The target was the acyl carrier protein, from bacteria, a small acidic protein that carries growing acyl chains during fatty acid synthesis. The sequence modelled, which may be one domain of it, was: MRSAVFRLVGNAISELNEELGYQELDKISEDTRLLGGDAGLDSLSLVALIVAIEEDVQEAFGRPVTLADERAMSRKNSPYRSVGALVDFIVELLEGCRA

The binder was a nanobody, a single antibody domain that reaches its target mainly through three loops, CDR1, CDR2 and CDR3. Its starting sequence was: QVQLVESGGGLVQPGGSLRLSCAASGSLETLLIVGWYRQAPGKQRELVAHINLNGETNYADSVKGRFTISRDNAKNTVYLQMNSLKPEDTAVYYCNEVPPKRRRRRRPSDYGGDSWGQGTQVTVSS

Residues in both proteins are numbered sequentially along the chains shown, not by an antibody scheme. Every structure and every outcome here was computed; no experiment has tested any of them. To outperform in silico means only to be predicted to bind better.

In the starting model, the nanobody sat mostly on helical parts of the target. Its CDR1 residues Leu32 and Ile33 lay against a nonpolar patch that included the target's Ala4, Leu8, Ala60 and Phe61. In CDR2, Asn52 used its side chain to hydrogen-bond to the backbone of the target's Glu59, while Leu53 paired backbone to backbone with Ala60 and covered Phe61. CDR3 carried a run of six arginines, Arg102 to Arg107, facing target acids: Glu15, Glu18, Glu19, Glu55, Asp56 and Glu59. Also in CDR3, the binder's Glu97 formed a salt bridge with the target's Arg7, and Pro100 rested on Asp56.

The first variant carried the swap R103L in CDR3, and it performed about the same in silico as the starting design, which remained the best design so far. Arg103 had lain against the target's Glu15 without a salt bridge, and Leu103 still lay there. The neighboring Arg105 lost its salt bridge with Glu55 in this model. The result suggests that a charge at position 103 was not essential.

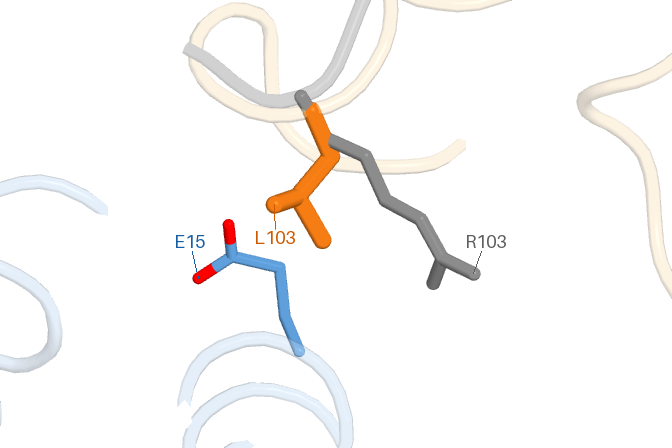
Close-up of R103L, with the old side chain in gray, the new one in orange and the target's Glu15 in blue. The close-ups each come from a single predicted structure, whose polar contacts are dashed; a bond that most other predictions lack is treated as absent in the text.

Two swaps came next, N54S in CDR2 and P100I in CDR3. Together they underperformed in silico, so neither was kept. Asn54 had only grazed the target's Ala60, Phe61 and Gly62, whereas Pro100 had rested on Asp56. Neither replacement could be placed with confidence. The pair was tried only as a unit, so the loss cannot be assigned to one swap.

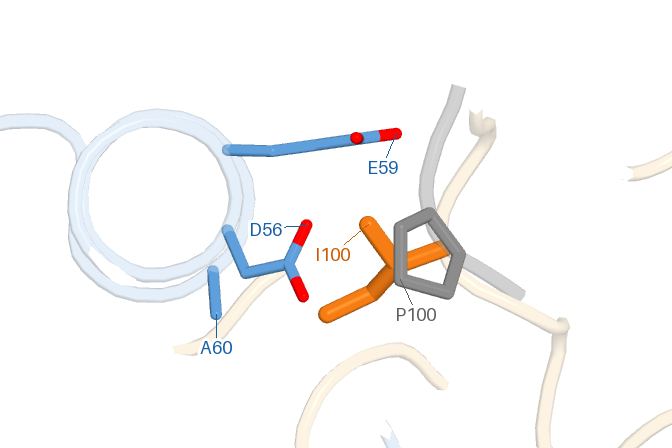
Close-up of P100I near the target's Asp56, Glu59 and Ala60.

N54G, at the same CDR2 position, was then tried alone and matched the best design so far in silico, without replacing it. Gly54 kept a slight touch on Ala60 and Phe61 but no longer met Gly62. The asparagine side chain had made little contact to begin with, which probably explains why removing it mattered so little.

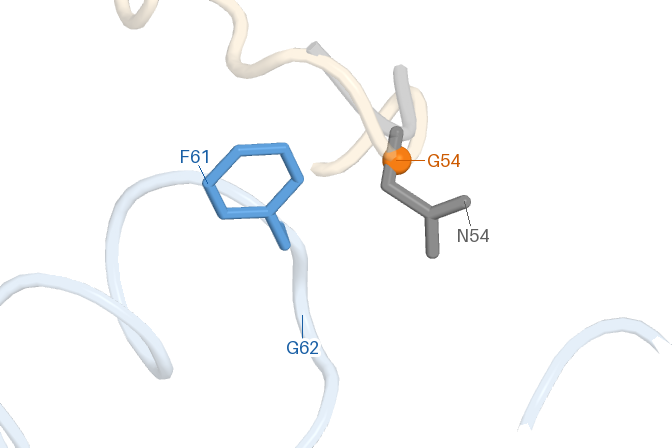
Close-up of N54G near the target's Phe61 and Gly62.

E29D, in CDR1, also made no clear difference in silico, and the starting design was retained. Glu29 had made only a marginal contact with the target's Ala4, and Asp29 did the same. The swap shortened the side chain but preserved its negative charge, a mild change at the margin of the interface.

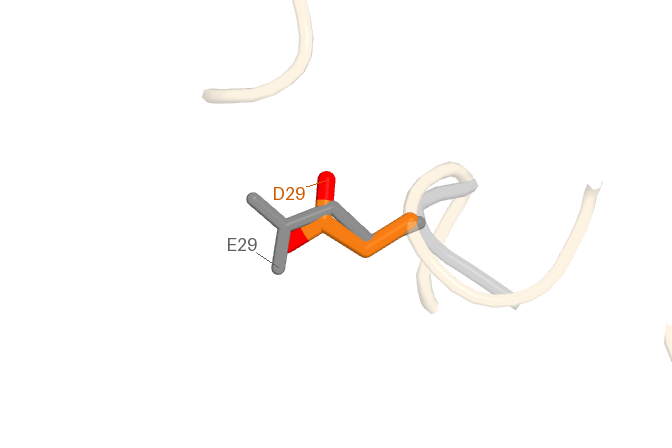
Close-up of E29D, where no target residue is close enough to be drawn.

The next variant combined N54R in CDR2 with R107N in CDR3, and it ranked level with the best design so far, which stayed unchanged. Arg54 gained a side-chain hydrogen bond to the backbone of the target's Gly62 and lay against that residue. At the other site, Asn107 had no lasting contact where Arg107 had bridged to Glu18. A gain and a loss may have offset each other, but the pair does not show the effect of either swap alone.

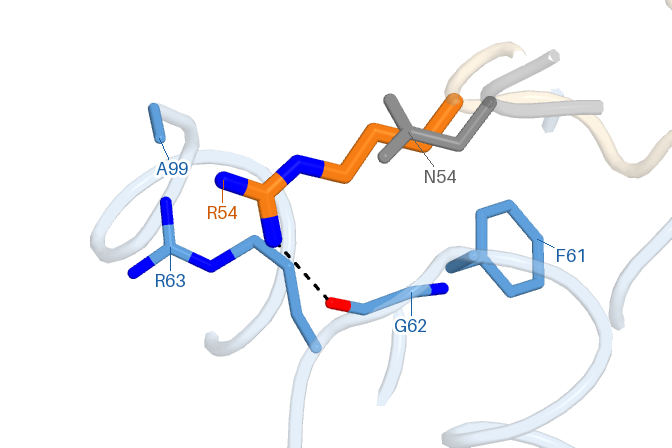
Close-up of N54R near the target's Phe61, Gly62, Arg63 and Ala99.

N52G and E56I, both in CDR2, underperformed in silico as a pair and were not carried forward. Asn52 had held the backbone of the target's Glu59 and covered Ala60; Gly52, with no side chain to do either, merely brushed Ala60. Ile56 settled against Gly62, which Glu56 had scarcely reached. New polar contacts also appeared, from Asn54 to the backbone of Phe61 and from Arg103 to Glu15, yet they did not rescue the variant. Loss of the Asn52 hydrogen bond is a plausible cause, although E56I was not separated from it.

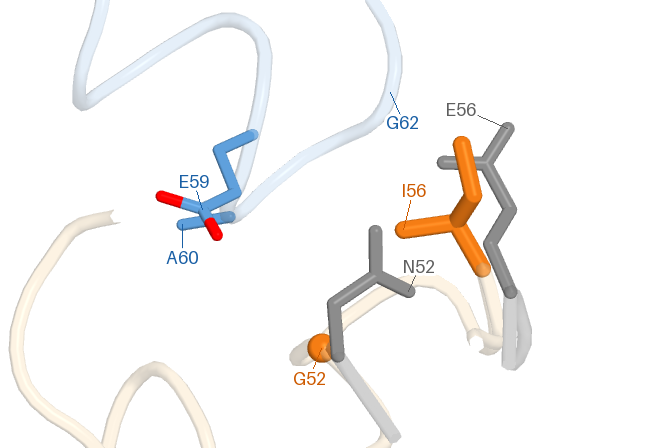
Close-up of N52G and E56I near the target's Glu59, Ala60 and Gly62.

T30W placed a large aromatic side chain in CDR1 and performed about the same in silico, leaving the best design so far in place. The backbone of residue 30 hydrogen-bonded to the target's Arg7 both before and after, and Trp30 additionally lay against Ser3. That extra contact brought no clear predicted benefit.

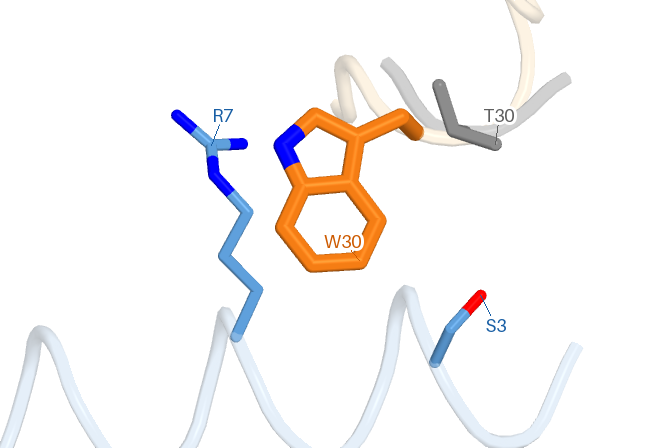
Close-up of T30W near the target's Ser3 and Arg7.

R102H and R103A, neighbors in CDR3, were swapped together and underperformed in silico; the starting design was kept. Arg102 had bridged to both Glu15 and Asp56 while lying against Ala52 and Glu55. His102 retained contact with Ala52 and a hydrogen bond to Glu55, but lost both salt bridges. Ala103 still touched Glu15, and Arg106 lost its bridge to Glu19. Weaker charge pairing probably contributed, but this variant alone could not say which swap was responsible.

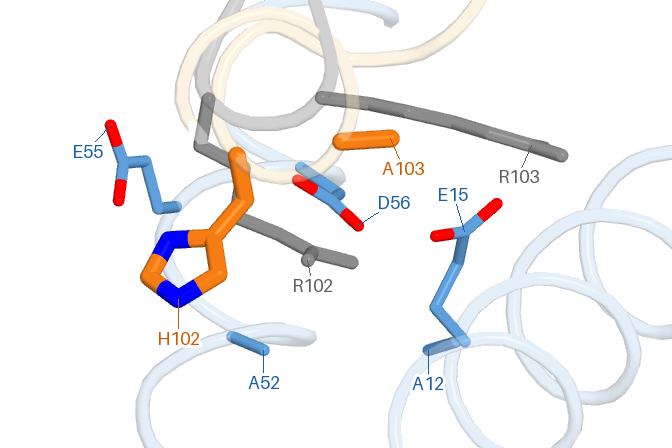
Close-up of R102H and R103A near the target's Ala12, Glu15, Ala52, Glu55 and Asp56.

T30S, a small trim in CDR1, was indistinguishable from the best design so far in silico and did not replace it. Ser30 kept the backbone hydrogen bond to the target's Arg7, and Arg103 gained a salt bridge with Glu15. Because the contact at position 30 came from the backbone, it could survive a change of side chain.

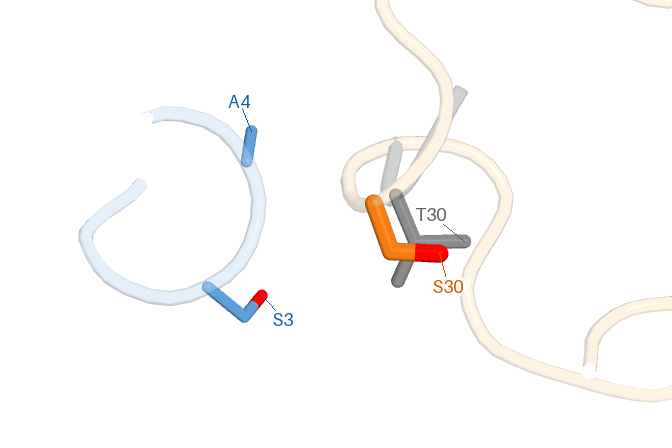
Close-up of T30S near the target's Ser3 and Ala4.

R102H was then tested by itself, and it too underperformed in silico, so Arg102 was retained. His102 still reached Glu15 and Asp56, but through hydrogen bonds instead of salt bridges, and its contacts with Ala52 and Glu55 were gone. A new bridge from Arg103 to Glu15 did not make up the difference. Histidine is usually only weakly charged near neutral pH, which may make it a poor substitute beside these acids.

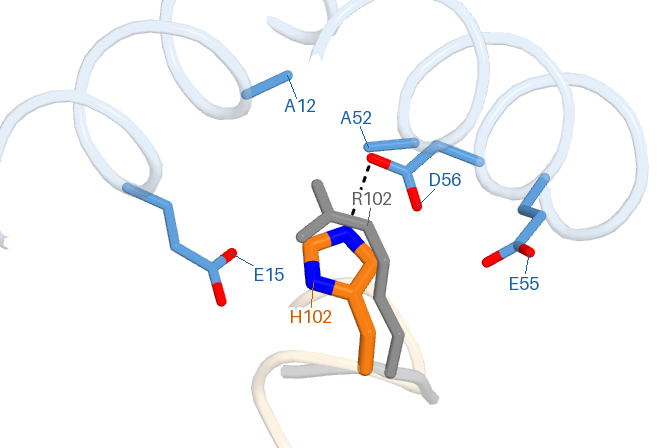
Close-up of R102H alone, near the target's Ala12, Glu15, Ala52, Glu55 and Asp56.

R102K kept the positive charge at that CDR3 position, yet it also underperformed in silico and was set aside. The model gave Lys102 no reliable placement, whereas Arg102 had engaged Glu15, Asp56, Ala52 and Glu55. Charge alone therefore seemed insufficient; arginine's larger, flatter charged group may suit this crowded spot better.

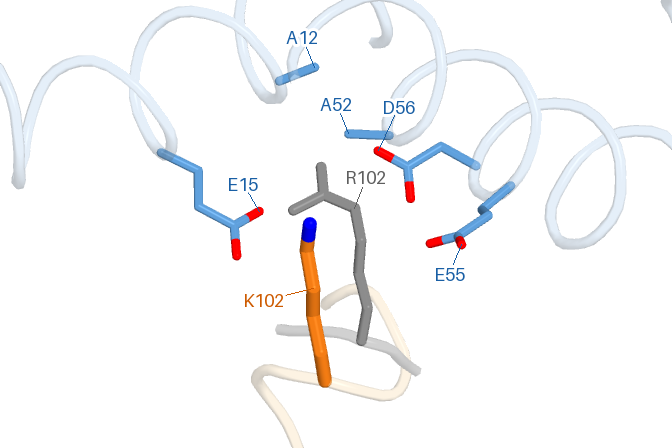
Close-up of R102K near the target's Ala12, Glu15, Ala52, Glu55 and Asp56.

N54A in CDR2 and G113Y in CDR3 came as a pair and outperformed the starting design in silico, becoming the best design so far. Ala54 made the same light contacts with Ala60, Phe61 and Gly62 as Asn54 had. Tyr113 just reached the target's Asn11, where Gly113 had made no lasting contact. Elsewhere, Arg103 gained a bridge to Glu15 and Leu32 lost its contact with Phe61. These modest changes do not clearly explain the gain, and the two swaps were not separated. Both were carried into every later variant.

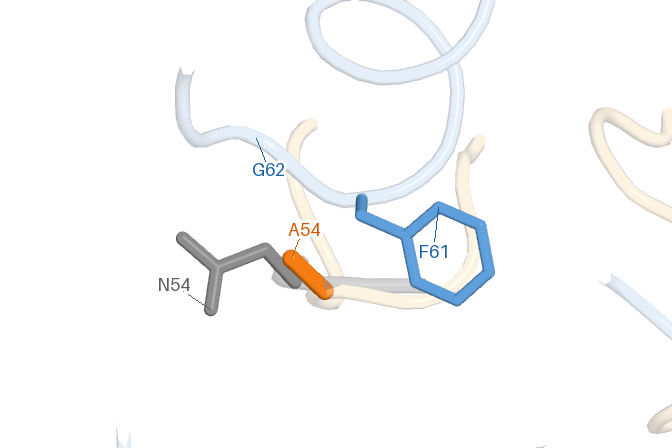
Close-up of N54A near the target's Phe61 and Gly62.

On this new background, R105K and R106K exchanged two CDR3 arginines for lysines and performed about the same in silico, so the arginines stayed. Lys106 preserved the salt bridge with the target's Glu19, but Lys105 lost the one Arg105 had made with Glu55. Both swaps conserved positive charge, which may be enough in this part of the loop.

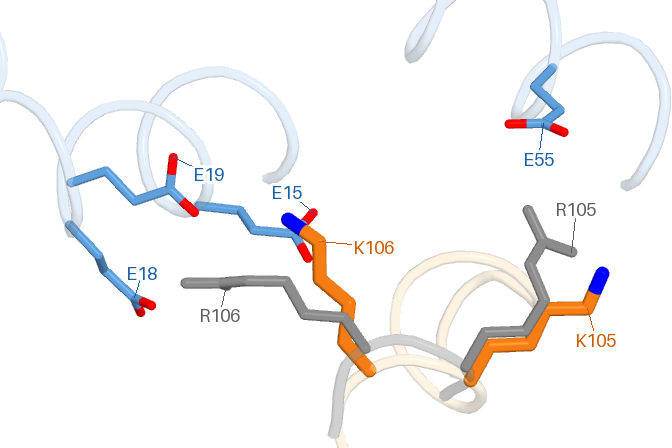
Close-up of R105K and R106K near the target's Glu15, Glu18, Glu19 and Glu55.

L32H in CDR1, paired with R106N in CDR3, brought no clear change in silico and was not adopted. Leu32 had covered Ala4, Leu8 and Ala60; His32 kept those contacts, added Arg7, and hydrogen-bonded to the backbone of Ala4. Against this, Asn106 lost the bridge to Glu19 and Ile33 lost its contact with Ala60. The new polar contact may have balanced the losses, though the pair leaves each swap's share unknown.

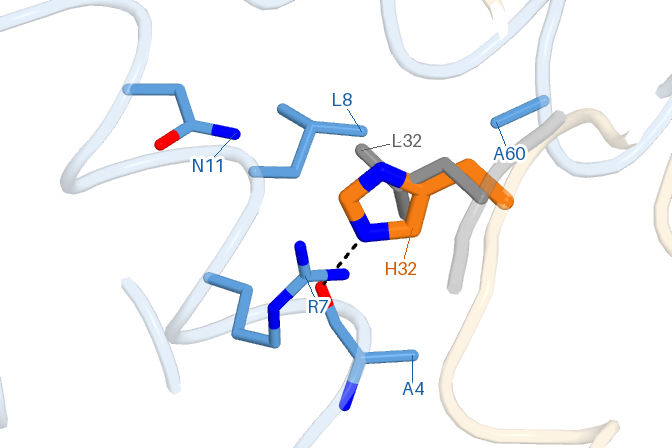
Close-up of L32H near the target's Ala4, Arg7, Leu8, Asn11 and Ala60.

N52I in CDR2 and R104N in CDR3 underperformed in silico by a wide margin, and the best design so far was kept. Asn52 had gripped the backbone of Glu59, and Arg104 had bridged to that same residue's charge. Neither Ile52 nor Asn104 could be placed confidently. Isoleucine cannot form the side-chain hydrogen bond and asparagine carries no charge, so two ties to Glu59 were probably lost at once; their separate costs remain unknown.

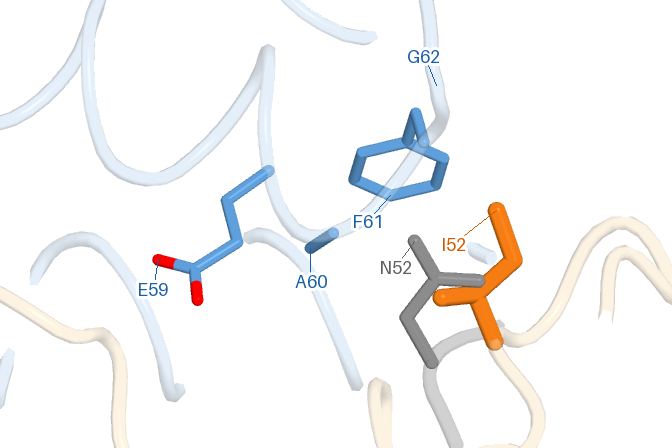
Close-up of N52I near the target's Glu59, Ala60, Phe61 and Gly62.

E97Q, a single swap in CDR3, outperformed the best design so far in silico and took its place. The contacts alone would not have predicted this: Glu97 had formed a salt bridge with the target's Arg7, and Gln97 made no lasting contact. Thr30 also lost its backbone hydrogen bond to Arg7, while Glu29 gained one from its side chain to the backbone of Met1 and settled on Ala4. One possible reason is that removing a negative charge eased repulsion from the strongly acidic target.

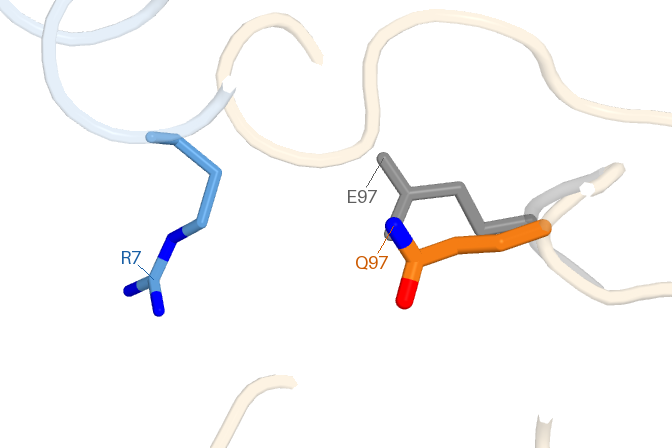
Close-up of E97Q near the target's Arg7.

V98A, next door in CDR3, underperformed in silico and was rejected. Neither Val98 nor Ala98 had a lasting contact with the target, and Leu32 even regained Phe61. The contacts therefore do not explain the loss, although the smaller side chain may have supported the loop less well.

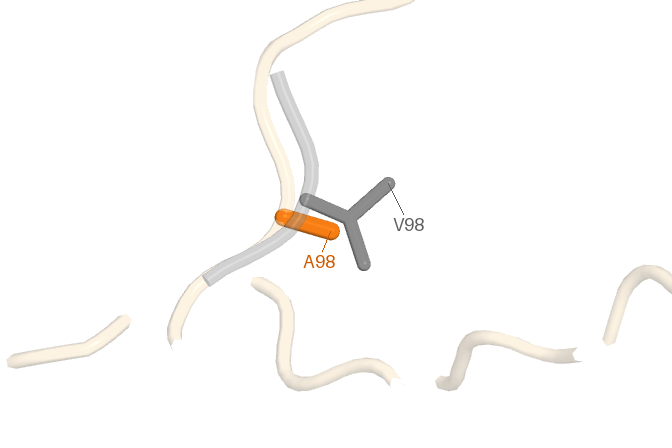
Close-up of V98A, where no target residue is close enough to be drawn.

The overall best was thus the starting design with N54A, G113Y and E97Q, and it outperformed the start in silico by a wide margin. Its interface was modelled with moderate confidence, and all six CDR3 arginines formed salt bridges with target acids. Its sequence was: QVQLVESGGGLVQPGGSLRLSCAASGSLETLLIVGWYRQAPGKQRELVAHINLAGETNYADSVKGRFTISRDNAKNTVYLQMNSLKPEDTAVYYCNQVPPKRRRRRRPSDYGYDSWGQGTQVTVSS

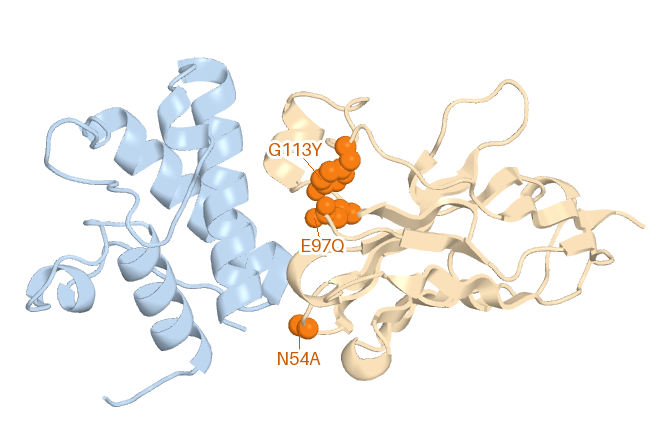
The whole final complex, with the target in pale blue, the binder in pale orange and the side chains that differ from the start as orange spheres.

Overall, the predictions favored a binder that met this target's acidic helices with positive charge and its small nonpolar patch with compact, greasy side chains. The clearest requirement was arginine at position 102, beside Glu15 and Asp56, where histidine and lysine both fell short. Asparagine at 52, holding the backbone of Glu59, also appeared important, since both variants that replaced it did worse, though each carried a second swap. Arg104 is best kept for the same guarded reason.

The other arginines looked more forgiving: leucine served at 103, lysines together at 105 and 106, and asparagine at 106 or 107 was tolerated within pairs. In CDR1, position 30 accepted small or large side chains, while Leu32 and Ile33 covered the nonpolar patch. Position 54 tolerated glycine, and alanine there belonged to a successful pair with Tyr113. The predictions advised against a negative charge at 97, even one that pairs with Arg7, and against trimming Val98. Replacing Pro100 also looked risky, but that rests on one paired variant.